The target is a CopC domain-containing protein: MKTLKSIIAAGLIALSAPAIAHTDMMESHPMDGAMMMEPVKNVEMTFGMDVRLVNVRVIDSSNKPVSIGFSPMTEPAKNFSVPMPMLKPDTYKVDWTAMGEDGHKMTGSFQFMQH

The starting binder is a nanobody, numbered sequentially along its chain: QVQLVESGGGSVQAGGSLRLSCVASGDTSRIDILGWFRQAPGKEREGVAALNVRTGNTYYADSVKGRFTVSLDNAKNTVYLQMNSLKPEDTALYYCAAFELISGPNRPPGSKEYWGQGTQVTVSA

The predicted pose of the binder on its target:
């Protein structure tokens, strides 16, 4: 006796969750490409290893720097929170430079919108 | 260079549903974010929901989370806002908007925002 396996083709409801693309070395909040509907008070960066955050620069859509209170690193960490001034509705790019404990330099950027 | 046309607004009783549509036309190749904003009489315009067209990530105002869903049909260049469990507080003129993120040092100066004319949503008690 052969058992008839009725494969009901369930319609593929692949609600693919949005792929959270992060680099192997850093995740940020705001995430790259995010639209923030609440005021961004801090930019958070989390690295996969202890680093010294050497520099952070924020520019607006007119390529003008945003004045931030970033101080050069004091000790290695994985997590950094950089305070922001009151951001006007605009697109912002964050450029960052970090150095691993082995002296390896890393650079990157991400963007977000404040609305 | 980008035109946005909203439709699907109307009047509905509290607890009802509406689906807004926004058709984007023109040169849409550089659009990174499509979103919905609203303005009630006497209030400032506020963000409602948005979608990053590159990643598929969605963003919602706290006041609409769990009730509204933004989605995109790339084949039709159309962004939707499904509004469920509507409340009188959702009464507003709803705008579609499109945004370009900063794409490099050679980005031309000028506005990178595009706005529709809006569609009215009225929710009665």
């Amino acid at each position: 006796m052969k058992t008839l396996k009725s494969i009901i083709a369930a319609g593929l409801i692949a609600l693919s969750a949005p792929a959270i693309a992060h680099t192997d070395m850093m995740e940020s909040h705001p995430m790259d490409g995010a639209m923030m509907m609440e005021p961004v008070k801090n930019v958070e960066m989390t690295f996969g290893m202890d680093v010294r955050l050497v520099n952070v620069r924020v520019i607006d859509s007119s390529n003008k720097p945003v004045s931030i209170g970033f101080s050069p690193m004091t000790e290695p960490a994985k997590n950094f929170s950089v305070p922001m001034p009151m951001l006007k509705p605009d697109t912002y790019k964050v450029d960052w430079t970090a150095m691993g404990e082995d002296g390896h330099k890393m650079t990157g950027s991400f963007q977000f919108m404040q609305h | 260079q980008v035109q946005l046309v909203e439709s699907g607004g109307g009047s509905v009783q509290a607890g009802g549903s509406l689906r807004l549509s926004c058709v984007a036309s023109g040169d849409t190749s550089r659009i990174d974010i499509l979103g919905w904003f609203r303005q009630a009489p006497g209030k400032e315009r506020e963000g409602v929901a948005a979608l990053n067209v590159r990643t598929g990530n969605t963003y919602y105002a706290d006041s609409v989370k769990g009730r509204f869903t933004v989605s995109l049909d790339n084949a039709k260049n159309t962004v939707y806002l499904q509004m469920n469990s509507l409340k009188p507080e959702d009464t507003a003129l709803y705008y579609c908007a499109a945004f370009e993120l900063i794409s490099g040092p050679n980005r031309p100066p000028g506005s990178k925002e595009y706005w529709g004319q809006g569609t009215q949503v009225t929710v009665s008690a």

Every structure and every effect on binding described here comes from computation, not from an experiment.

## Round 1: I102Y

The replacement I102Y lies in the binder's CDR3 loop, where isoleucine rests against target S61, T91, Y92 and K93 and makes a backbone hydrogen bond to Q111. The variant is a poorer predicted binder, so the starting design remains the reference, the best design so far. No reliable pose emerges, leaving the cause open.

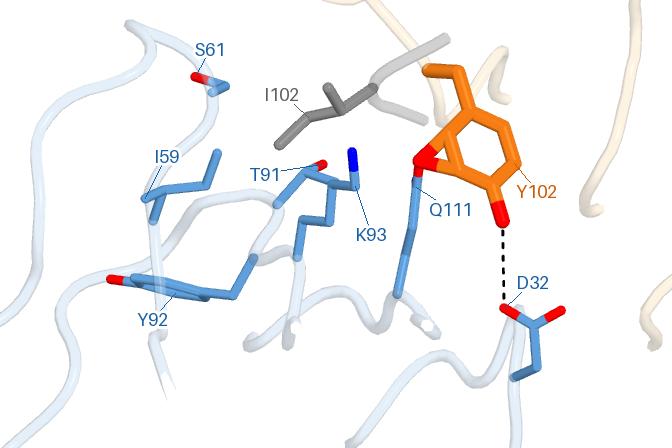
I102Y, with the old side chain in gray, the new one in orange, and target residues including S61, T91, Y92 and K93 in blue. Here and below, any dashes link polar atoms that lie close in one sampled model; the discussion ignores those that don't recur across predictions.

## Round 2: F99W

F99W enlarges a CDR3 ring that lies against target M35, M113 and H115. This gives a poorer predicted binder, and the reference stands. The complex cannot be modelled with confidence, but tryptophan may be too bulky for the space beside the methionines.

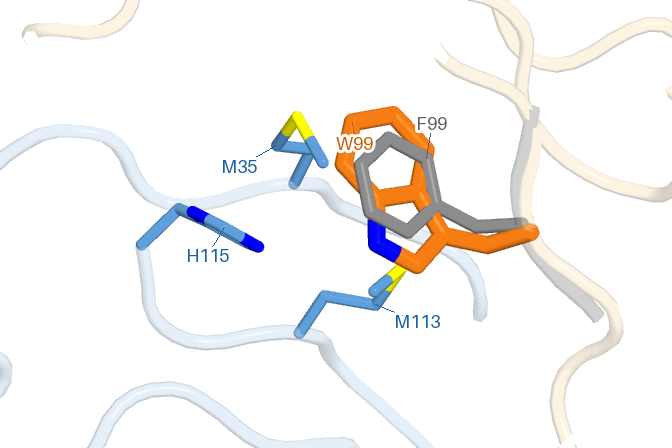
F99W, overlaid on the reference pose, with target M35, M113 and H115.

## Round 3: G110S

G110S adds a small polar side chain at a CDR3 position with no consistent target contact. The result is a better predicted binder and becomes the reference.

Serine only grazes target T91 and Q111, but the pose shifts. Binder Y59 reaches target M36, and binder D62 gains packing and a backbone hydrogen bond with target E38. Meanwhile, Y59 loses its bond to the target G33 backbone, and binder I102 leaves target S61 and T91. Serine is less flexible than glycine, so it may act by reshaping the loop.

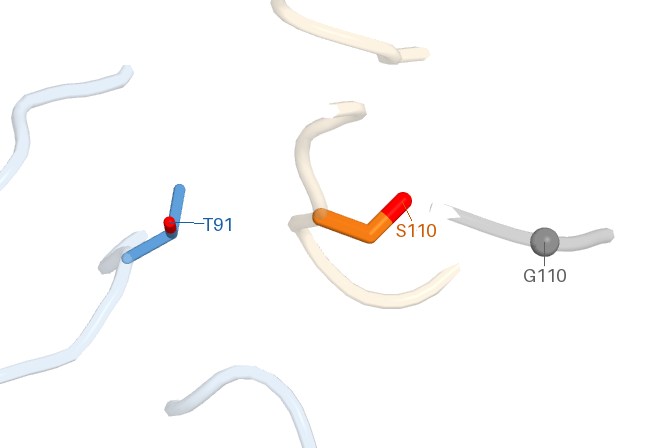
G110S beside target T91, with the earlier binder overlaid on the new pose.

## Round 4: F99V, G104N, R107H

F99V, G104N and R107H all fall in CDR3. F99 contacts target M35 and M113, while G104 and R107 make backbone hydrogen bonds to target K93. Together they make a far poorer predicted binder, and none is kept. There is no dependable pose to inspect. Valine may cover the methionines too sparsely, or the other replacements may distort the loop.

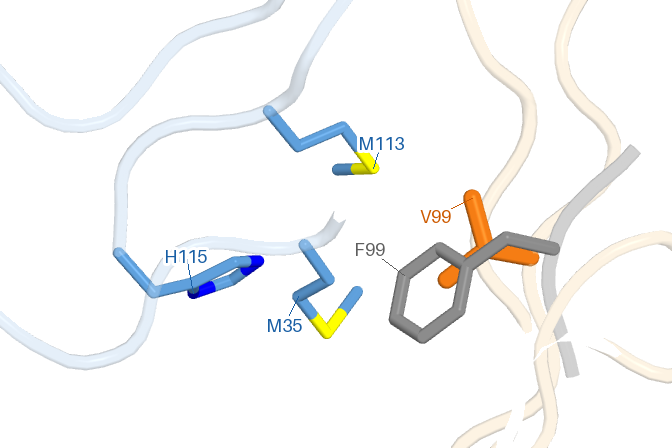
F99V with target M35, M113 and H115.

## Round 5: I33V, N57V, S110G

I33V shortens a CDR1 residue lying on target M35, N57V alters a CDR2 residue that brushes target M31, and S110G removes the serine near target T91 and Q111. This design is a much poorer predicted binder and is set aside. Its pose is uncertain. Undoing round 3 plausibly contributes, though the effects cannot be separated.

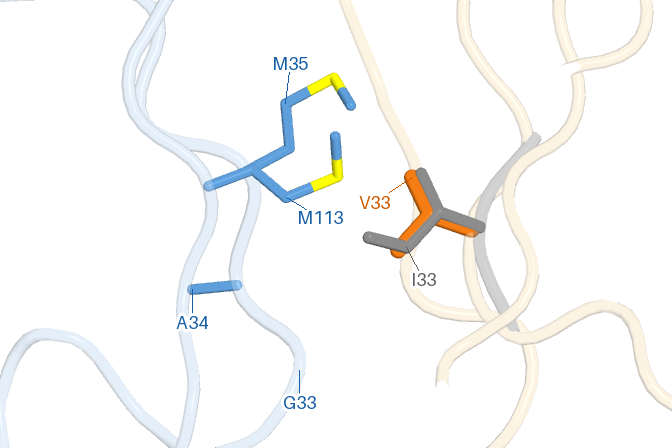
I33V, overlaid on the reference pose, with target G33, A34, M35 and M113.

## Round 6: L34M, N57V, Y59Q

L34M changes a CDR1 residue with no stable target contact. With it come N57V, at the light contact with target M31, and Y59Q, which removes a CDR2 ring from target A34, M35 and M36. A far better predicted binder results, and all three replacements enter the reference.

Binder V57 now sits against target M31, a natural nonpolar pairing. Binder Q59 retains target M35 and M36, and the binder's framework residue F37 gains target M37. Binder M34 still makes no steady contact. A closer fit to this methionine-rich loop is the likely reason, but this round alone credits no single replacement.

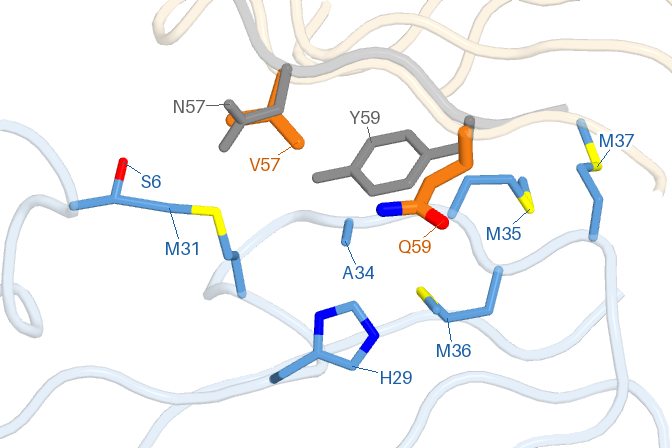
Y59Q and N57V, with target residues including M31, A34, M35, M36 and M37.

## Round 7: A50I, F99Y, S110A

A50I enlarges a CDR2 residue touching target M35, F99Y adds a hydroxyl to the ring on target M35 and M113, and S110A removes one near target T91. The combination is a far poorer predicted binder and is dropped.

Binder I50 also reaches target M37, Y99 keeps both methionines, and A110 makes only faint contact. Binder Q59 trades its packing on target M35 for hydrogen bonds to that loop's backbone. Binder F37 loses target M37, and binder N52 loses its bond to target G33. Added bulk may be displacing useful neighbors.

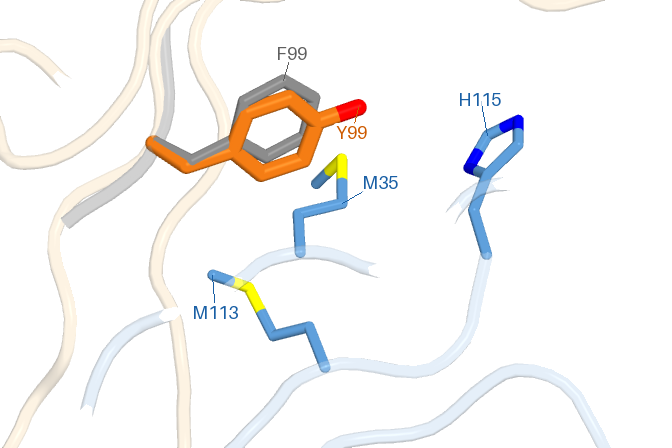
F99Y with target M35, M113 and H115, the earlier binder overlaid on the new pose.

## Round 8: I102Y, N106G, S111T

In CDR3, I102Y and N106G replace residues that only skim target Q111 and K93, respectively, and S111T replaces one resting on target M113. This is a better predicted binder, and it takes over as the reference.

Binder T111 spans target T91 and M113, perhaps helped by its extra methyl group, while G106 stays at the fringe of target K93. Backbone hydrogen bonds appear from binder Y102 and S110 to target Q111, and from binder G104 to target K93. I102Y was unfavorable in round 1, so either its setting now suits it or its companions outweigh it.

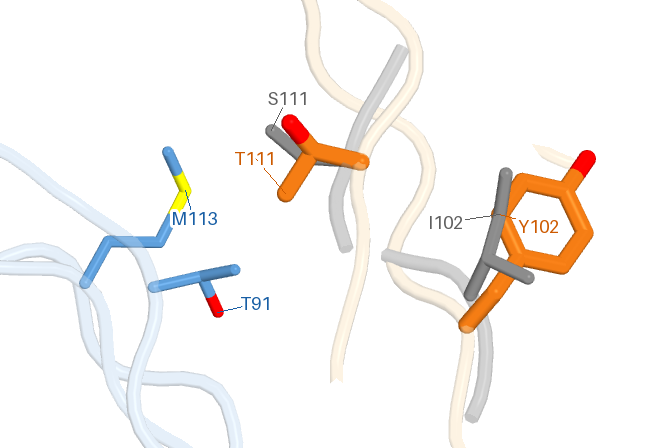
S111T and I102Y with target T91 and M113.

## Round 9: A50P, V57I, S110A

A50P and V57I alter the contacts with target M35 and M31, and S110A alters a residue whose backbone bonds to target Q111. The reference holds, as the variant is a much poorer predicted binder.

Each new residue keeps its partner, and P50 adds target M37. However, binder F37 and Q59 lose target M37 and M35, respectively, and binder D62 loses its bond to target E38. The echo of round 7 suggests crowding at position 50, but both variants also carry S110A.

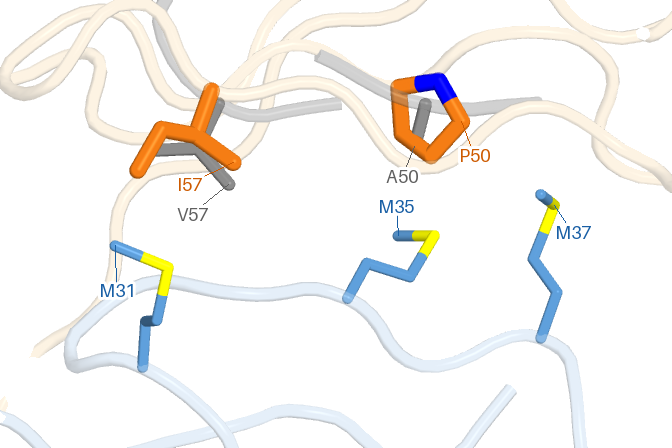
A50P and V57I with target M31, M35 and M37.

## Round 10: N52K

N52K replaces a CDR2 asparagine that hydrogen bonds to the backbone of target G33. That alone yields a far poorer predicted binder, so asparagine stays.

Lysine lies against target G33 and bonds to the D32 backbone instead. Binder F37 loses target M37, binder Q59 loses target M35, and binder S103 takes over from Y102 in bonding to target Q111. The short, neutral amide probably holds the target loop at a better spacing.

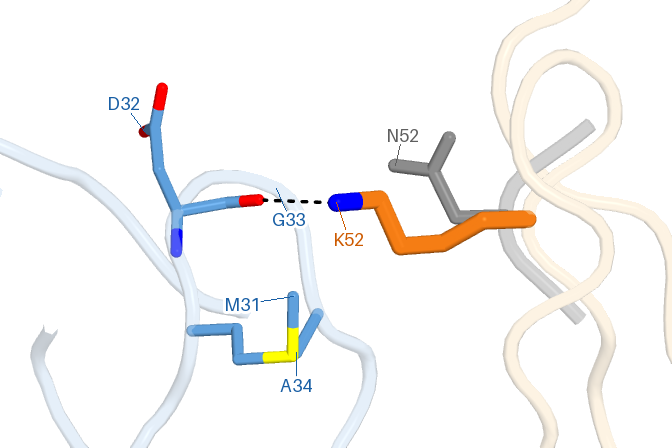
N52K with target M31, D32, G33 and A34.

## Round 11: V57I, R107K, P108L

V57I, at the contact with target M31, is joined by R107K and P108L. Binder R107 bonds through its backbone to target K93, and binder P108 lies on target S61 and N63. The outcome is a much poorer predicted binder, which is not carried forward.

I57 and K107 preserve their contacts, but L108 keeps only target N63, and binder Y102 and S110 lose their bonds to target Q111. Losing proline's rigidity is a plausible cause, though it is not isolated here.

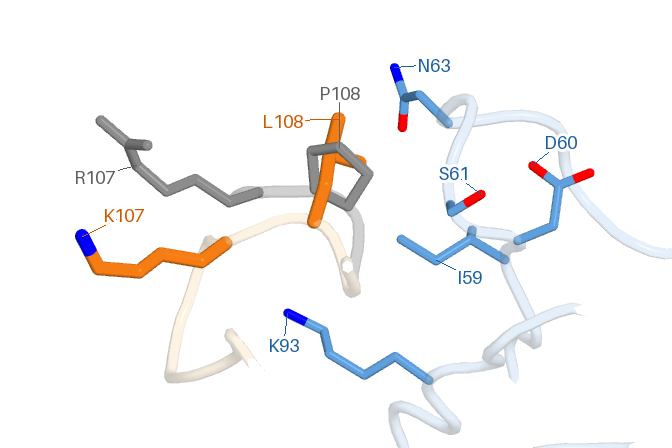
P108L and R107K with target I59, D60, S61, N63 and K93.

## Round 12: F99M, G104F, G106N

F99M removes the ring on target M35 and M113. G104F and G106N replace glycines near target K93, the first bonded to it and the second only grazing it. Compared with the reference, which is retained, this is a far poorer predicted binder.

The direct contacts survive, and binder S103 replaces Y102 in bonding to target Q111. Yet binder F37 loses target M37, and binder P109 loses target I59. The loop may need its glycines to turn, or position 99 its rigid ring.

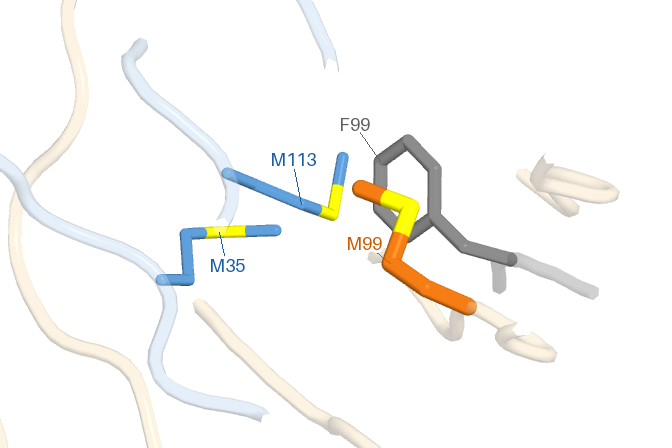
F99M with target M35 and M113.

## Round 13: P108H

P108H changes only the proline resting on target S61 and N63. It produces a much poorer predicted binder and is discarded.

Histidine merely brushes target N63 and Q111. New backbone bonds join binder L101 to target Q111 and binder S110 to target T91, but those from binder Y102 and G104 vanish, as does the F37 contact with target M37. As with leucine in round 11, the changes suggest that proline sets the loop's shape.

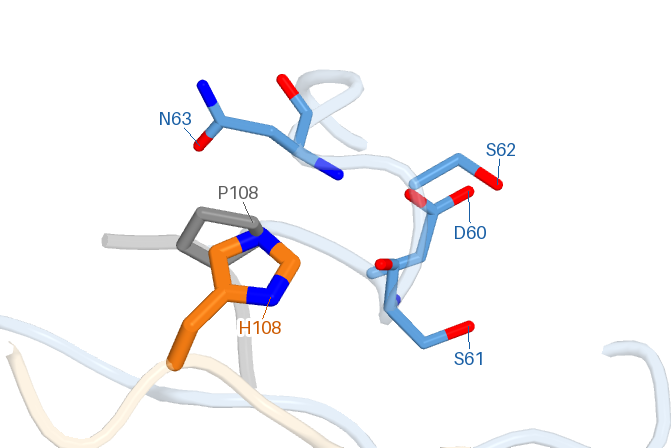
P108H with target D60, S61, S62 and N63.

## Round 14: Q59F, S103T, S110L

Q59F replaces the glutamine on target M35 and M36. S103T changes a light contact with target K93 and Q111, and S110L a residue backbone-bonded to Q111. The design is a far poorer predicted binder, leaving the reference unchanged. Without a trustworthy pose, excess bulk at binder position 59 or 110 is only a guess.

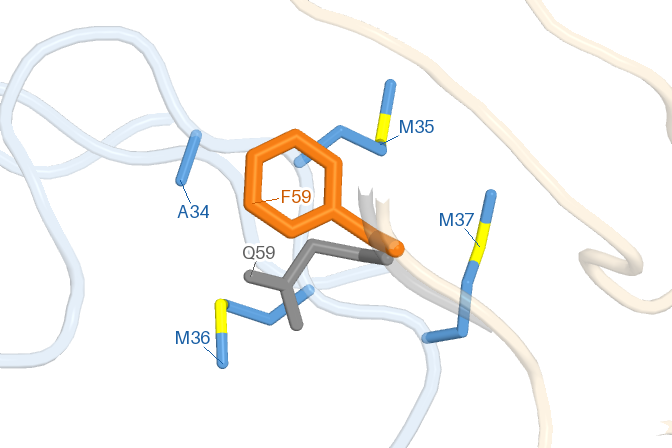
Q59F, overlaid on the reference pose, with target A34, M35, M36 and M37.

## Round 15: P109Q

P109Q replaces a CDR3 proline nestled among target I59, D60, S61, T91, Y92, K93 and Q111. With glutamine, the nanobody is a much poorer predicted binder, so proline remains.

Glutamine only grazes target S61, and the pose moves. Binder G104 and R107 lose their bonds to target K93, and binder F37 leaves target M37. The compact ring appears to anchor CDR3 against the target's strands.

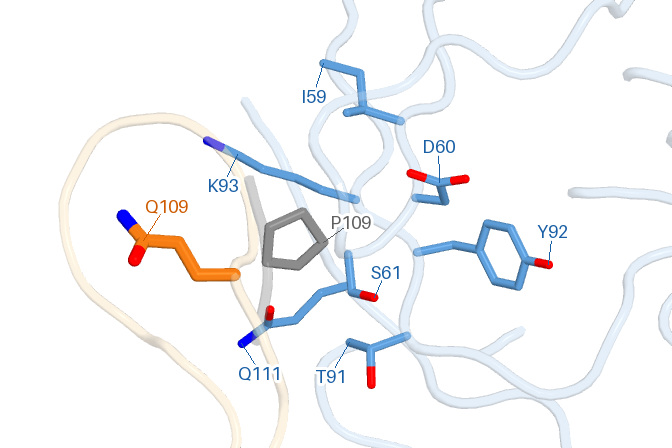
P109Q with target I59, D60, S61, T91, Y92, K93 and Q111.

## Round 16: Y102V

Y102V replaces the tyrosine whose backbone bonds to target Q111. The variant is a poorer predicted binder and is not adopted.

Valine scarcely reaches Q111, and binder S110 also loses its bond there, although binder S103 gains one. Isoleucine made similarly faint contact just before round 8. Both it and valine branch close to the backbone, which may suit this version of the loop less well than tyrosine does.

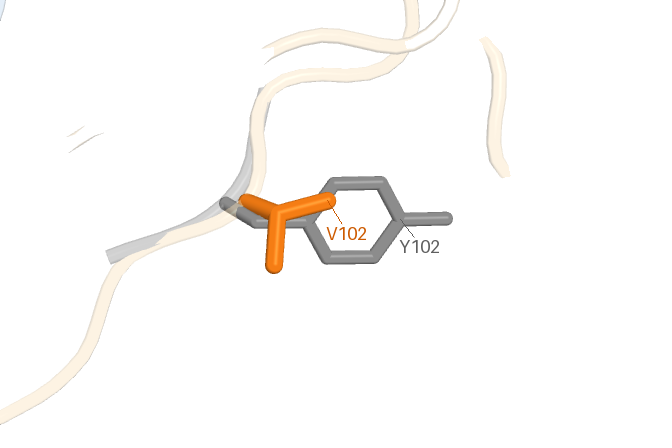
Y102V, with no target residue near enough to be drawn.

## Round 17: Q59Y

Q59Y restores the original tyrosine where glutamine contacts target M35 and M36. The reversal makes a far poorer predicted binder, and the reference keeps glutamine.

Tyrosine lies on target A34 and M35. Binder T111 gains a hydrogen bond to target T91, but binder F37 loses target M37, and binder Y102 and S110 lose their bonds to target Q111. This isolates one replacement from round 6 and supports its importance: the slimmer, flexible glutamine probably lets the whole interface settle.

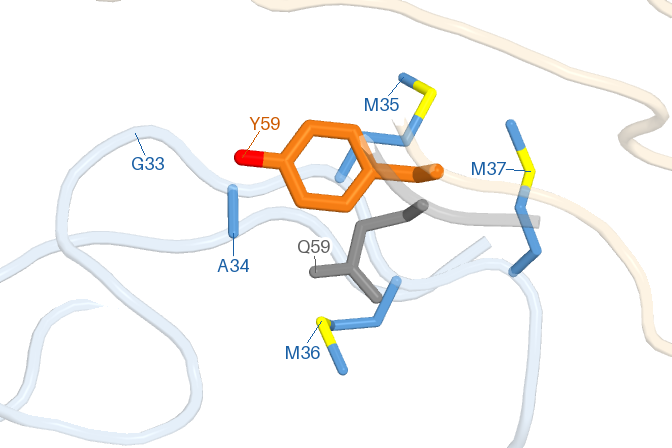
Q59Y with target G33, A34, M35, M36 and M37.

## Round 18: P109N

P109N puts a short amide in place of the proline lying among target I59 to S61, T91 to K93, and Q111. What results is a much poorer predicted binder, and the reference stands.

Asparagine retains only target S61 and K93. Binder Y102 and S110 lose their bonds to target Q111, and binder T111 exchanges packing on target T91 for a hydrogen bond. Neither amide tried here seems able to reproduce proline's shape and stiffness.

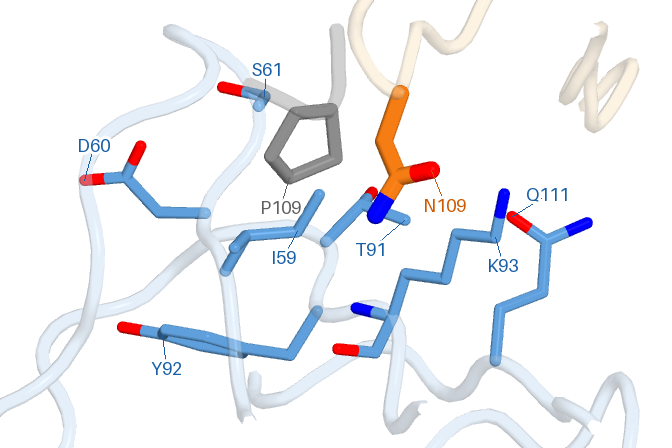
P109N with target residues including I59, S61, T91, K93 and Q111.

## What the target wants

The best design is the reference from round 8, a far better predicted binder than the start. It carries L34M, N57V, Y59Q, I102Y, N106G, G110S and S111T.

Its sequence is: QVQLVESGGGSVQAGGSLRLSCVASGDTSRIDIMGWFRQAPGKEREGVAALNVRTGVTQYADSVKGRFTVSLDNAKNTVYLQMNSLKPEDTALYYCAAFELYSGPGRPPSTKEYWGQGTQVTVSA

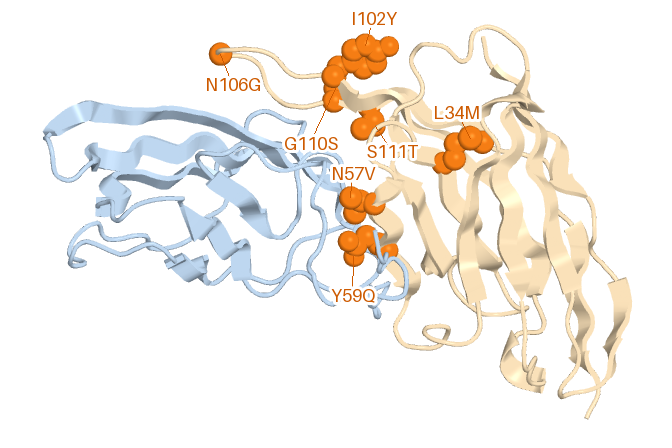
The final complex, with the target in pale blue, the binder in pale orange, and side chains that differ from the start as orange spheres.

Along the target's methionine-rich loop, the predictions favor close packing without extra bulk. Binder I33, A50 and F99 meet target M35, binder V57 meets target M31, and binder F37 meets target M37. Glutamine is preferred to tyrosine at binder position 59, and asparagine to lysine at 52, where it bonds to the target G33 backbone. Binder F99, L101 and T111 cover target M113. Every variant that changes F99 or A50 fares worse, although only F99W is tested alone.

Against the target's strands, the predictions favor a precisely shaped CDR3. Binder P108 and P109 supply compact, rigid packing, while backbone hydrogen bonds link binder G104 and R107 to target K93, and binder Y102 and S110 to target Q111. Serine is preferred to glycine at 110 and, in the final loop, tyrosine to valine at 102.

The predictions argue against replacing either proline, putting an aromatic ring at 59, or using larger side chains at 52 and 99. A new local contact often comes with losses elsewhere, so each replacement is best judged across the whole modelled interface.